Scientist: Which surface of the target does this nanobody cover? The target is UPF0235 protein A3E88_03555, from Legionellales bacterium RIFCSPHIGHO2_12_FULL_35_11.

Target sequence: MKSDLQLKIYLQPGAKKSEIVGKHGECVKIKVQSQPVDGKANEALINFLSEKFSIAKSSISITAGLKSRFKTICIKNCDEQCGIQIQKILNGEL

Starting nanobody: EVQLVESGGGVVQPGGSLRLSCVASRISVEDNTIAWYRQTPGNQRDWLATIYILGLISYADSVKGRFTVSRDNAKNTVYLQMNSLRPEDTALYYCRDLNHNYWGQGTLVTVSS

Modelled complex:
């Protein structure tokens, strides 16, 4: 059974190091190491999530908020184990 | 005792919209994983969507793009917004607390002309 995983992000570009910071309202706050330009920040976010969650970049898309700090991310074909793993990473106890 | 109460069901024409509510007692929806299911007579319950803590949400392929789950922590409520409803969406809809394995009583949605 296929399912998509949706993640709501508050993105802060221009950081020295990409990292998951914590909760920001209903969003996960993420800093990315990038120039504070929309295209570069978005690319850095996708690269960071791919590496952090151990998933292919092609399975990650920004479905809302391309020019906003408030972004909606879709991870395609994320099965139950994938979803559980991502939730554990987001809880911050890796 | 944990208690979940669904509401917002009703009769709607195809193409219409409904918003279901799941009001929780004795737990916080902010700190718990809540999922929506539906059931037609004679069939198993079908999973629809799960809202996790920290902004993570998953949808079954059958409803993605039409259904949206959200929560309002101040009202201790999880919502299921259902758009572009079809006759096959006719079912009894339940919310479930996955952390404590409690179910609501269900709310009936009928999509019919």
């Amino acid at each position: 059974m296929k399912s998509d995983l949706q993640l709501k992000i508050y993105l802060q570009p221009g950081a020295k190091k990409s990292e998951i910071v914590g909760k920001h309202g209903e969003c996960v706050k993420i800093k990315v190491q990038s120039q504070p330009v929309d295209g570069k920040a978005n690319e850095a976010l996708i690269n960071f999530l791919s590496e952090k969650f151990s998933i292919a970049k092609s399975s990650i898309s920004i479905t809302a908020g391309l020019k906003s700090r408030f972004k909606t991310i879709c991870i395609k074909n994320c099965d139950e184990q994938c979803g559980i793993q991502i939730q554990k990473i987001l809880n911050g106890e890796l | 005792e944990v208690q979940l109460v669904e509401s917002g069901g009703g009769v709607v024409q195809p193409g219409g919209s409904l918003r279901l509510s799941c009001v929780a007692s004795r737990i916080s929806v902010e700190d718990n994983t809540i999922a929506w299911y539906r059931q037609t007579p004679g069939n198993q319950r079908d999973w629809l969507a799960t809202i996790y803590i920290l902004g993570l949400i998953s949808y079954a392929d059958s409803v993605k793009g039409r259904f949206t789950v959200s929560r309002d922590n101040a009202k201790n409520t999880v919502y299921l917004q259902m758009n572009s409803l079809r006759p096959e969406d006719t079912a009894l809809y339940y919310c479930r607390d996955l952390n404590h394995n409690y179910w609501g009583q269900g709310t009936l949605v009928t999509v019919s002309s």

Colleague: It covers the N-terminal strand, the C-terminal helical region and a nearby loop. All structures and binding outcomes here come from a predictive model, not from measurement. Numbering runs sequentially along each chain, without an antibody scheme.

In the starting design, the binder's CDR2 pairs backbone to backbone with the target's Asp4, Gln6 and Lys8, and lays side chains against its Leu5, Leu7, Gln87 and Leu90. Each round's substitutions are made in the binder and compared with the template, the best design so far.

Scientist: What does Ser58→Gly in CDR2 do?

Colleague: Predicted affinity rises, and this becomes the template. Serine rested against the target's Leu5, whereas glycine only grazes Asp4 and Leu5. The binder's Asn73 loses its hydrogen bond to target Glu26, but its Thr33 and Tyr37 gain bonds to Gln87 and Glu80, and its Trp47 meets Glu80. Removing the side chain may let the binder settle closer to the helix.

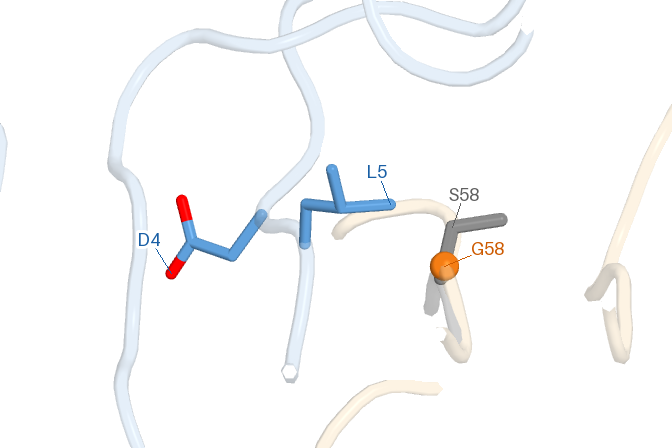
Ser58→Gly beside target Asp4 and Leu5, with the old side chain gray, the new one orange and target residues blue. The close-ups each come from a single predicted structure, whose polar contacts are dashed; the text counts only contacts that most of the models share.

Scientist: And Ile53→Asn, also in CDR2?

Colleague: It is predicted to be harmless but no help, so the template stays. Both residues bond to target Gln87 through their backbone, which may be why the side chain matters little.

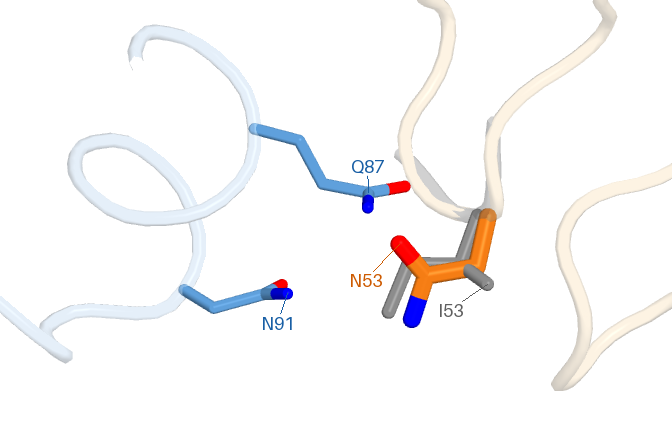
Ile53→Asn with target Gln87 and Asn91.

Scientist: What about its neighbor, Tyr52→Leu?

Colleague: That is predicted to bind far more weakly. The tyrosine lies against Gly83, Ile84 and Gln87 of the target helix, and with leucine the binder cannot be placed reliably. A smaller, branched side chain probably cannot replace the broad ring.

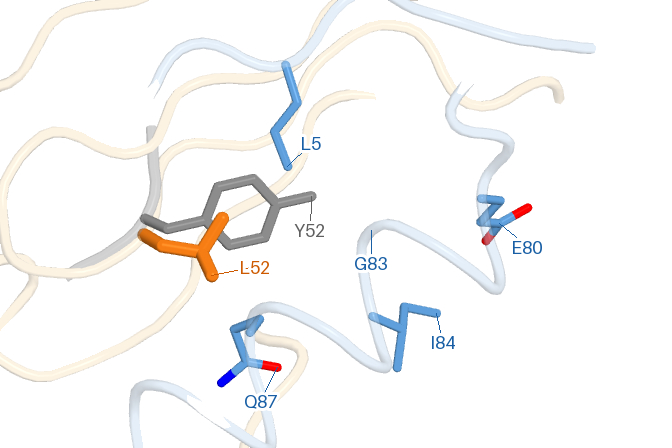
Tyr52→Leu with target Leu5, Glu80, Gly83, Ile84 and Gln87.

Scientist: Suppose Thr33→Glu in CDR1 comes with Gly55→Asn in CDR2.

Colleague: The pair scores below the template. Thr33 had a hydrogen bond to target Gln87, and Gly55 paired with the backbone of Lys8. The variant's position is uncertain, and neither substitution can be singled out.

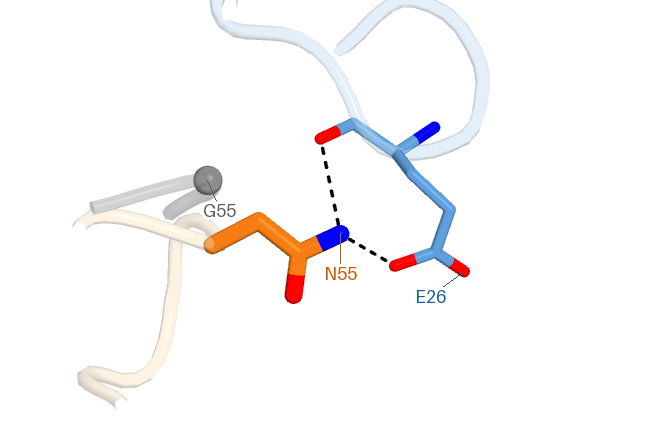
Gly55→Asn with target Glu26.

Scientist: How does Tyr59→Phe fare, at the end of CDR2?

Colleague: It scores level with the template, which stays. The backbone bond to target Asp4 survives, so the tyrosine hydroxyl seems dispensable.

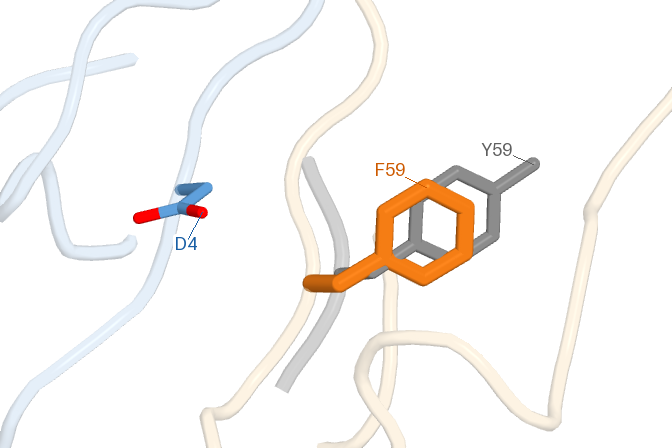
Tyr59→Phe with target Asp4.

Scientist: And Thr50→Asn, at the start of CDR2?

Colleague: Predicted affinity falls sharply. Threonine only brushes target Glu80, and the asparagine variant yields no dependable complex. So faint a contact doesn't explain the loss, though threonine's preference for strands might help hold CDR2 in shape.

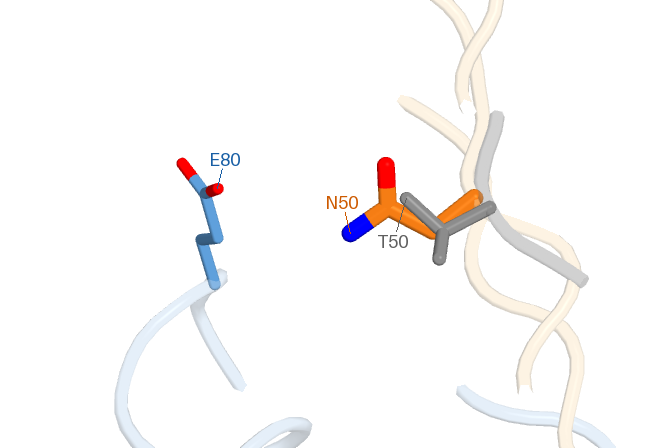
Thr50→Asn with target Glu80.

Scientist: Back at position 58, what does Gly58→Thr do?

Colleague: It is expected to reduce affinity greatly. Glycine sits lightly against the target's Asp4 and Leu5, and with threonine no clear binding arrangement emerges. As serine fit but scored below glycine, space there is probably too tight for a branched side chain.

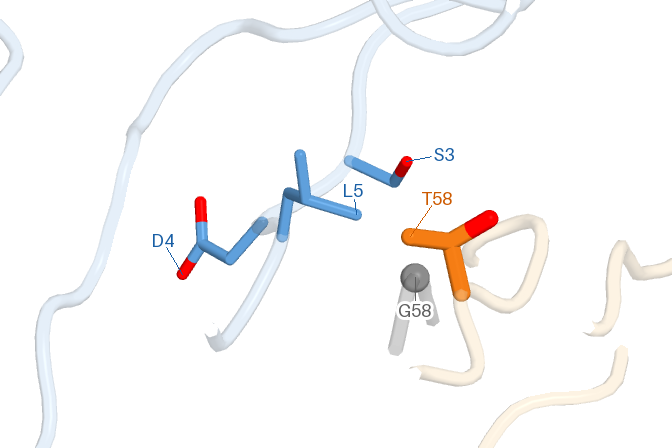
Gly58→Thr with target Ser3, Asp4 and Leu5.

Scientist: What about Leu54→Pro with Gly55→Ala, at the CDR2 tip?

Colleague: This design is predicted to bind much more tightly and becomes the template. Leucine touched the target's Lys23, Leu90 and Asn91, while proline lies against Lys23 and Val28. Alanine keeps the backbone bond to Lys8 and adds contact with Cys27, and the binder's Ile53 gains a backbone bond to Asn91. Both substitutions restrict backbone motion and may preshape the turn, but the credit cannot be divided.

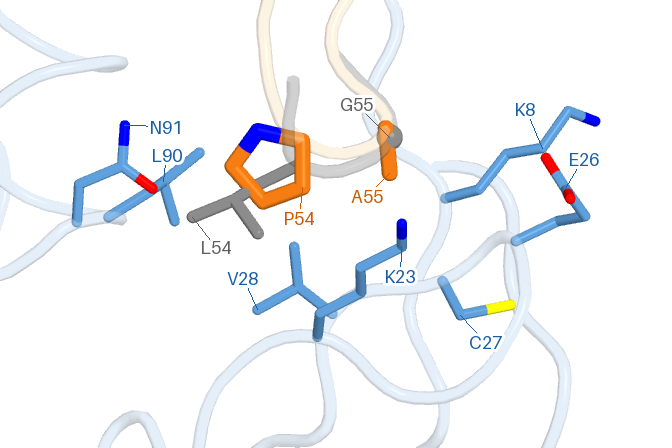
Leu54→Pro and Gly55→Ala with target Lys8, Lys23, Glu26, Cys27, Val28, Leu90 and Asn91.

Scientist: Does Asn99→Arg in CDR3 change anything?

Colleague: Predicted affinity holds steady, so asparagine stays. Neither residue makes lasting contact with the target, and a new contact between the binder's Trp47 and target Met1 brings no evident benefit.

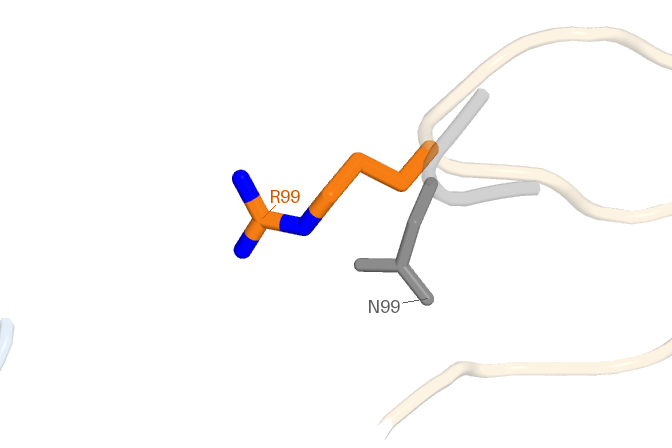
Asn99→Arg, with no target residue close enough to draw.

Scientist: And Ile53→Thr together with Ala55→Glu?

Colleague: The combination is predicted to be harmful. Position 53 loses its backbone bonds to the target's Gln87 and Asn91, while glutamate keeps alanine's contacts with Lys8 and Cys27. The binder's Glu30 also loses its salt bridge to Lys23, and its Thr33 the bond to Gln87. Repulsion from target Glu26 is possible, but this round cannot separate the substitutions.

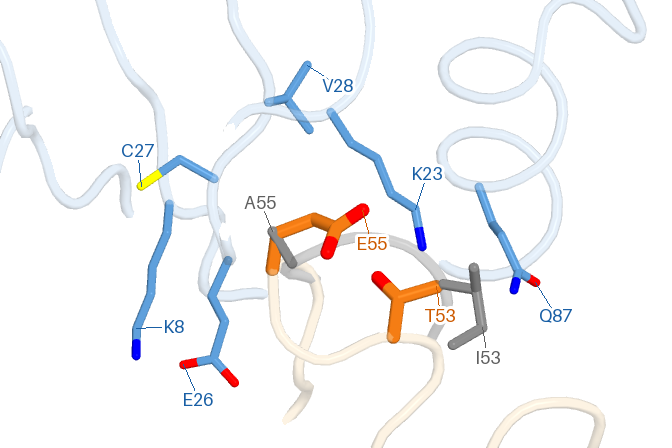
Ile53→Thr and Ala55→Glu with target Lys8, Lys23, Glu26, Cys27, Val28 and Gln87.

Scientist: How about Tyr52→Asp with Gly58→Ala?

Colleague: That scores far below the template, and the binder's placement becomes unclear. Aspartate removes the ring that covered the target helix and bonded to the backbone of Glu80, while alanine adds a methyl beside Asp4 and Leu5. Either could be responsible.

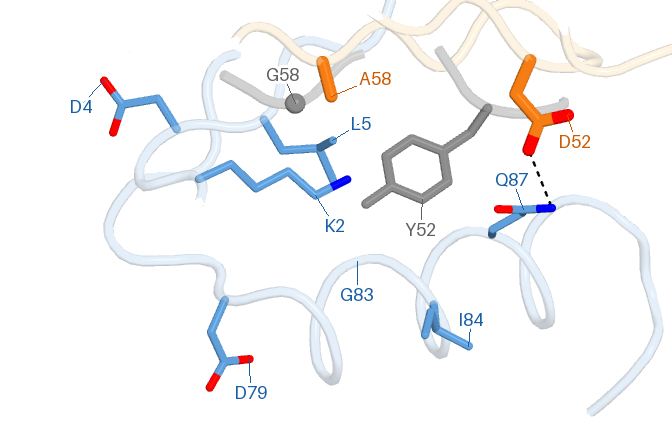
Tyr52→Asp and Gly58→Ala with target Lys2, Asp4, Leu5, Asp79, Gly83, Ile84 and Gln87.

Scientist: What does Ile53→Thr do alone?

Colleague: Predicted affinity is about unchanged, and the template stays. Threonine again gives up the backbone bonds and merely grazes target Gln87, and the binder's Thr33 again loses its bond. Those losses appear tolerable, which points to Ala55→Glu as the cause of the earlier pair's decline.

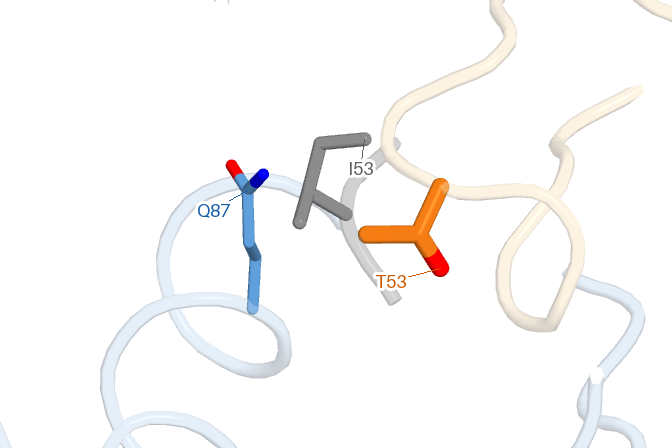
Ile53→Thr with target Gln87.

Scientist: And Leu56→Asn, in the middle of CDR2?

Colleague: It is expected to enhance affinity, and it joins the template. Leucine nestled among the target's Leu5, Leu7, Ile86, Gln87 and Leu90. Asparagine still touches Leu7, and hydrogen-bonds to Gln87 and the backbone of Lys8. The binder's Tyr52 now reaches Leu5, although the Glu30 salt bridge and the Thr33 bond disappear. Well-placed bonds linking strand and helix seem to outweigh the lost hydrophobic contact.

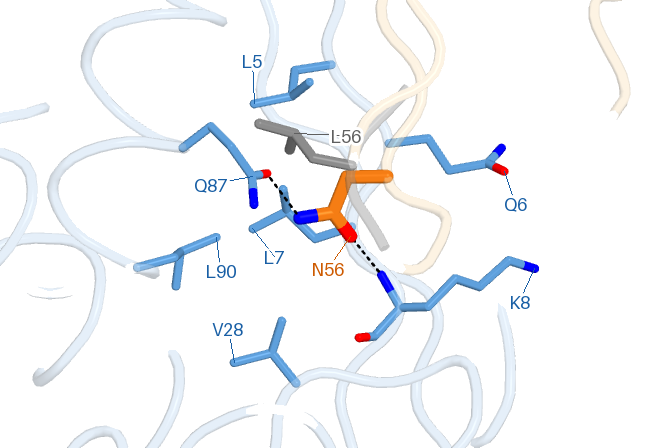
Leu56→Asn with target Leu5, Gln6, Leu7, Lys8, Val28, Gln87 and Leu90.

Scientist: What happens with Thr33→Ile in CDR1?

Colleague: Predicted affinity falls. Threonine has no stable target contact in this template, and isoleucine just reaches Gln87. The binder's Asn56 loses its bond to Gln87, and its Tyr52 loses one to the backbone of Ile84, so the larger side chain may disturb these neighbors.

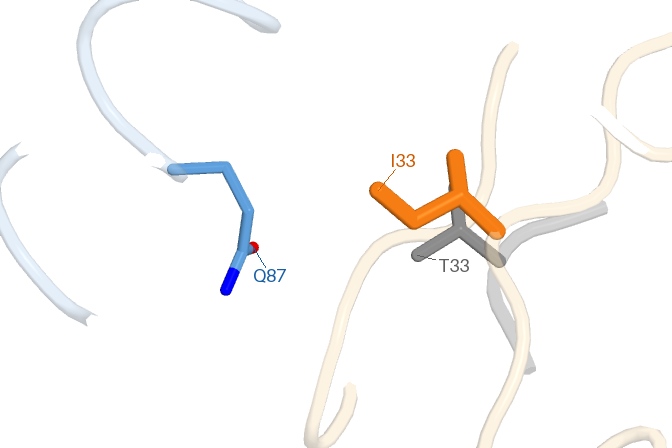
Thr33→Ile with target Gln87.

Scientist: And Leu98→Val in CDR3?

Colleague: This variant is predicted to bind more weakly. Leucine leans on target Ile84, and valine, apparently too short, loses that hydrophobic contact.

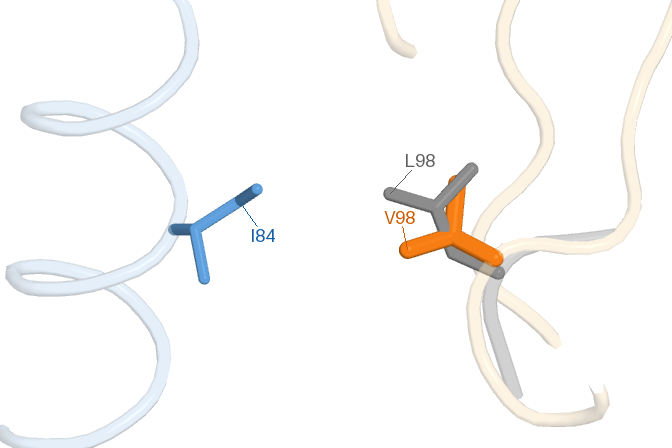
Leu98→Val with target Ile84.

Scientist: What about Pro54→Ile at the CDR2 tip?

Colleague: It is predicted to be very harmful. Proline fits against the target's Lys23, Glu26 and Cys27, whereas isoleucine leaves the complex poorly defined. Leucine was accommodated in earlier templates, so the trouble may be branching next to the backbone as well as lost rigidity.

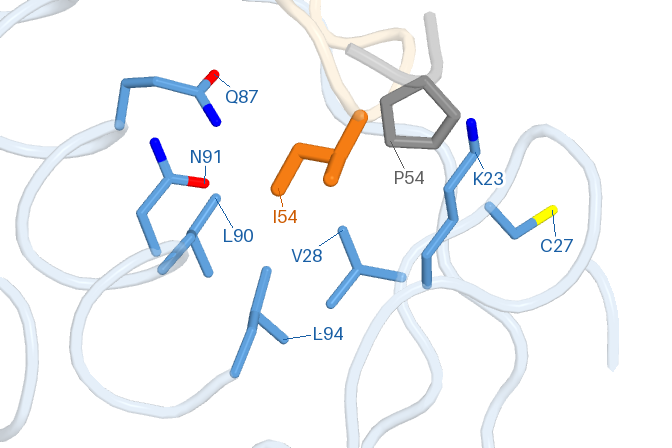
Pro54→Ile with target Lys23, Cys27, Val28, Gln87, Leu90, Asn91 and Leu94.

Scientist: Suppose Thr33→Ile and Asn99→Arg come together.

Colleague: They score below the template. Neither original residue holds the target, and the replacements only skim Gln87 and Asn91, respectively. The binder's Tyr52 and Asn56 lose the same bonds as with Thr33→Ile alone, making isoleucine the likely cause.

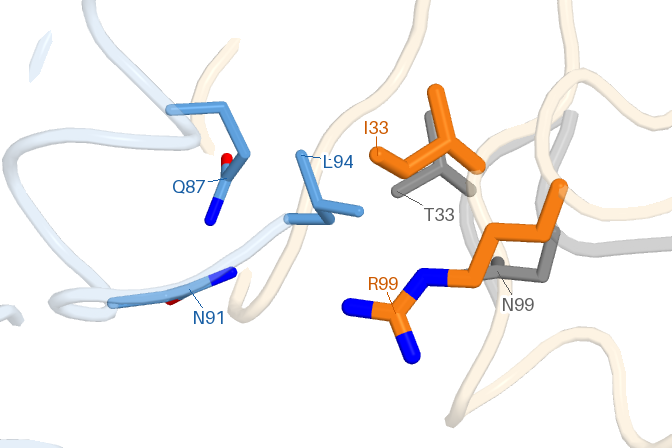
Thr33→Ile and Asn99→Arg with target Gln87, Asn91 and Leu94.

Scientist: How does Asn56→Ile fare?

Colleague: Predicted affinity drops steeply. Isoleucine touches the target's Leu5, Gln87 and Leu90 but cannot make asparagine's side-chain hydrogen bonds. The binder's Glu30 and Thr33 regain their interactions, yet its Pro54 leaves Glu26 and Cys27. Since leucine trailed asparagine by less, isoleucine's shape probably adds to the cost.

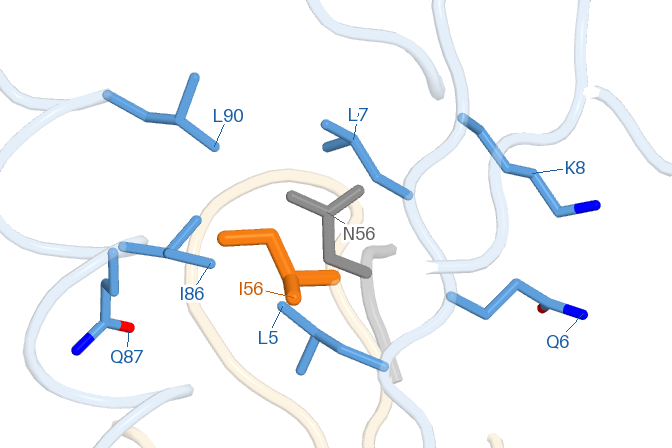
Asn56→Ile with target Leu5, Gln6, Leu7, Lys8, Ile86, Gln87 and Leu90.

Scientist: And Tyr52→Ile?

Colleague: It is expected to reduce affinity severely, and no trustworthy arrangement is found. Tyrosine spans the target's Leu5, Gly83, Ile84 and Gln87 and bonds to the backbone of Ile84. Like leucine, isoleucine lacks both the flat ring and the hydroxyl, which likely explains the loss.

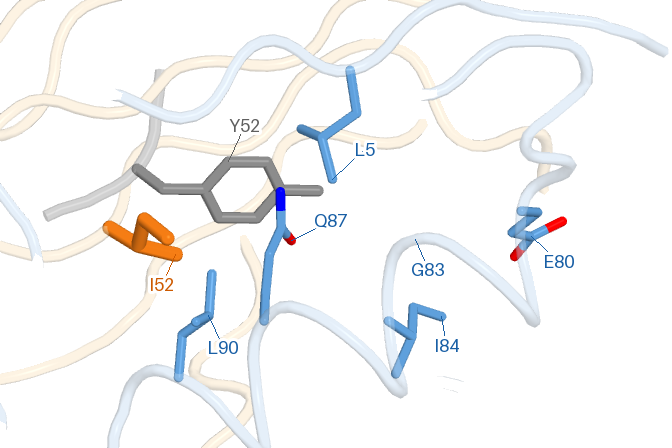
Tyr52→Ile with target Leu5, Glu80, Gly83, Ile84, Gln87 and Leu90.

Scientist: Which design comes out best overall?

Colleague: The one carrying Leu54→Pro, Gly55→Ala, Leu56→Asn and Ser58→Gly. It is predicted to bind far more tightly than the starting nanobody, with a confidently modelled interface.

Final sequence: EVQLVESGGGVVQPGGSLRLSCVASRISVEDNTIAWYRQTPGNQRDWLATIYIPANIGYADSVKGRFTVSRDNAKNTVYLQMNSLRPEDTALYYCRDLNHNYWGQGTLVTVSS

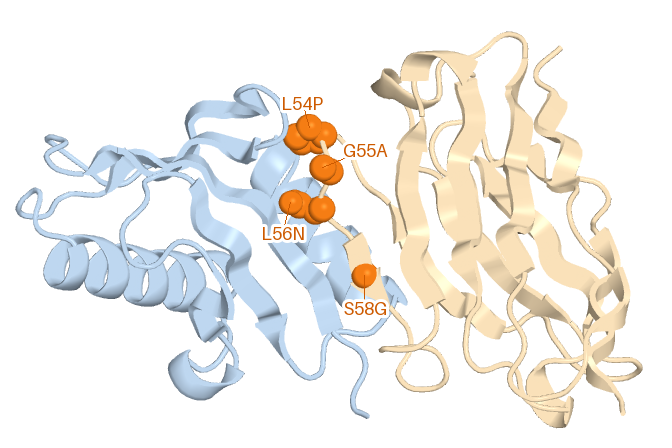
The whole final complex, with the target pale blue, the binder pale orange and side chains that differ from the start as orange spheres.

Scientist: So what does this target want from a binder?

Colleague: The predictions favor a CDR2 that pairs with the target's N-terminal strand, here through the backbones of binder Ile57 and Tyr59, with glycine at 58 leaving room. They favor tyrosine at 52 against the helix, proline and alanine together at 54 and 55 beside the loop, and asparagine at 56 bonding to target Lys8 and Gln87. Around that core, the binder's Leu98 covers Ile84, its framework Tyr37 and Trp47 meet Glu80, and its Lys64 forms a salt bridge with Asp4.

Binder positions 53, 59 and 99 tolerate the replacements tried, without gain. The predictions argue against leucine or isoleucine at 52, asparagine at 50, valine at 98 and probably glutamate at 55. They also disfavor side chains that branch next to the backbone where the fit seems close: isoleucine at 54 or 56, threonine at 58, and isoleucine in place of the smaller Thr33.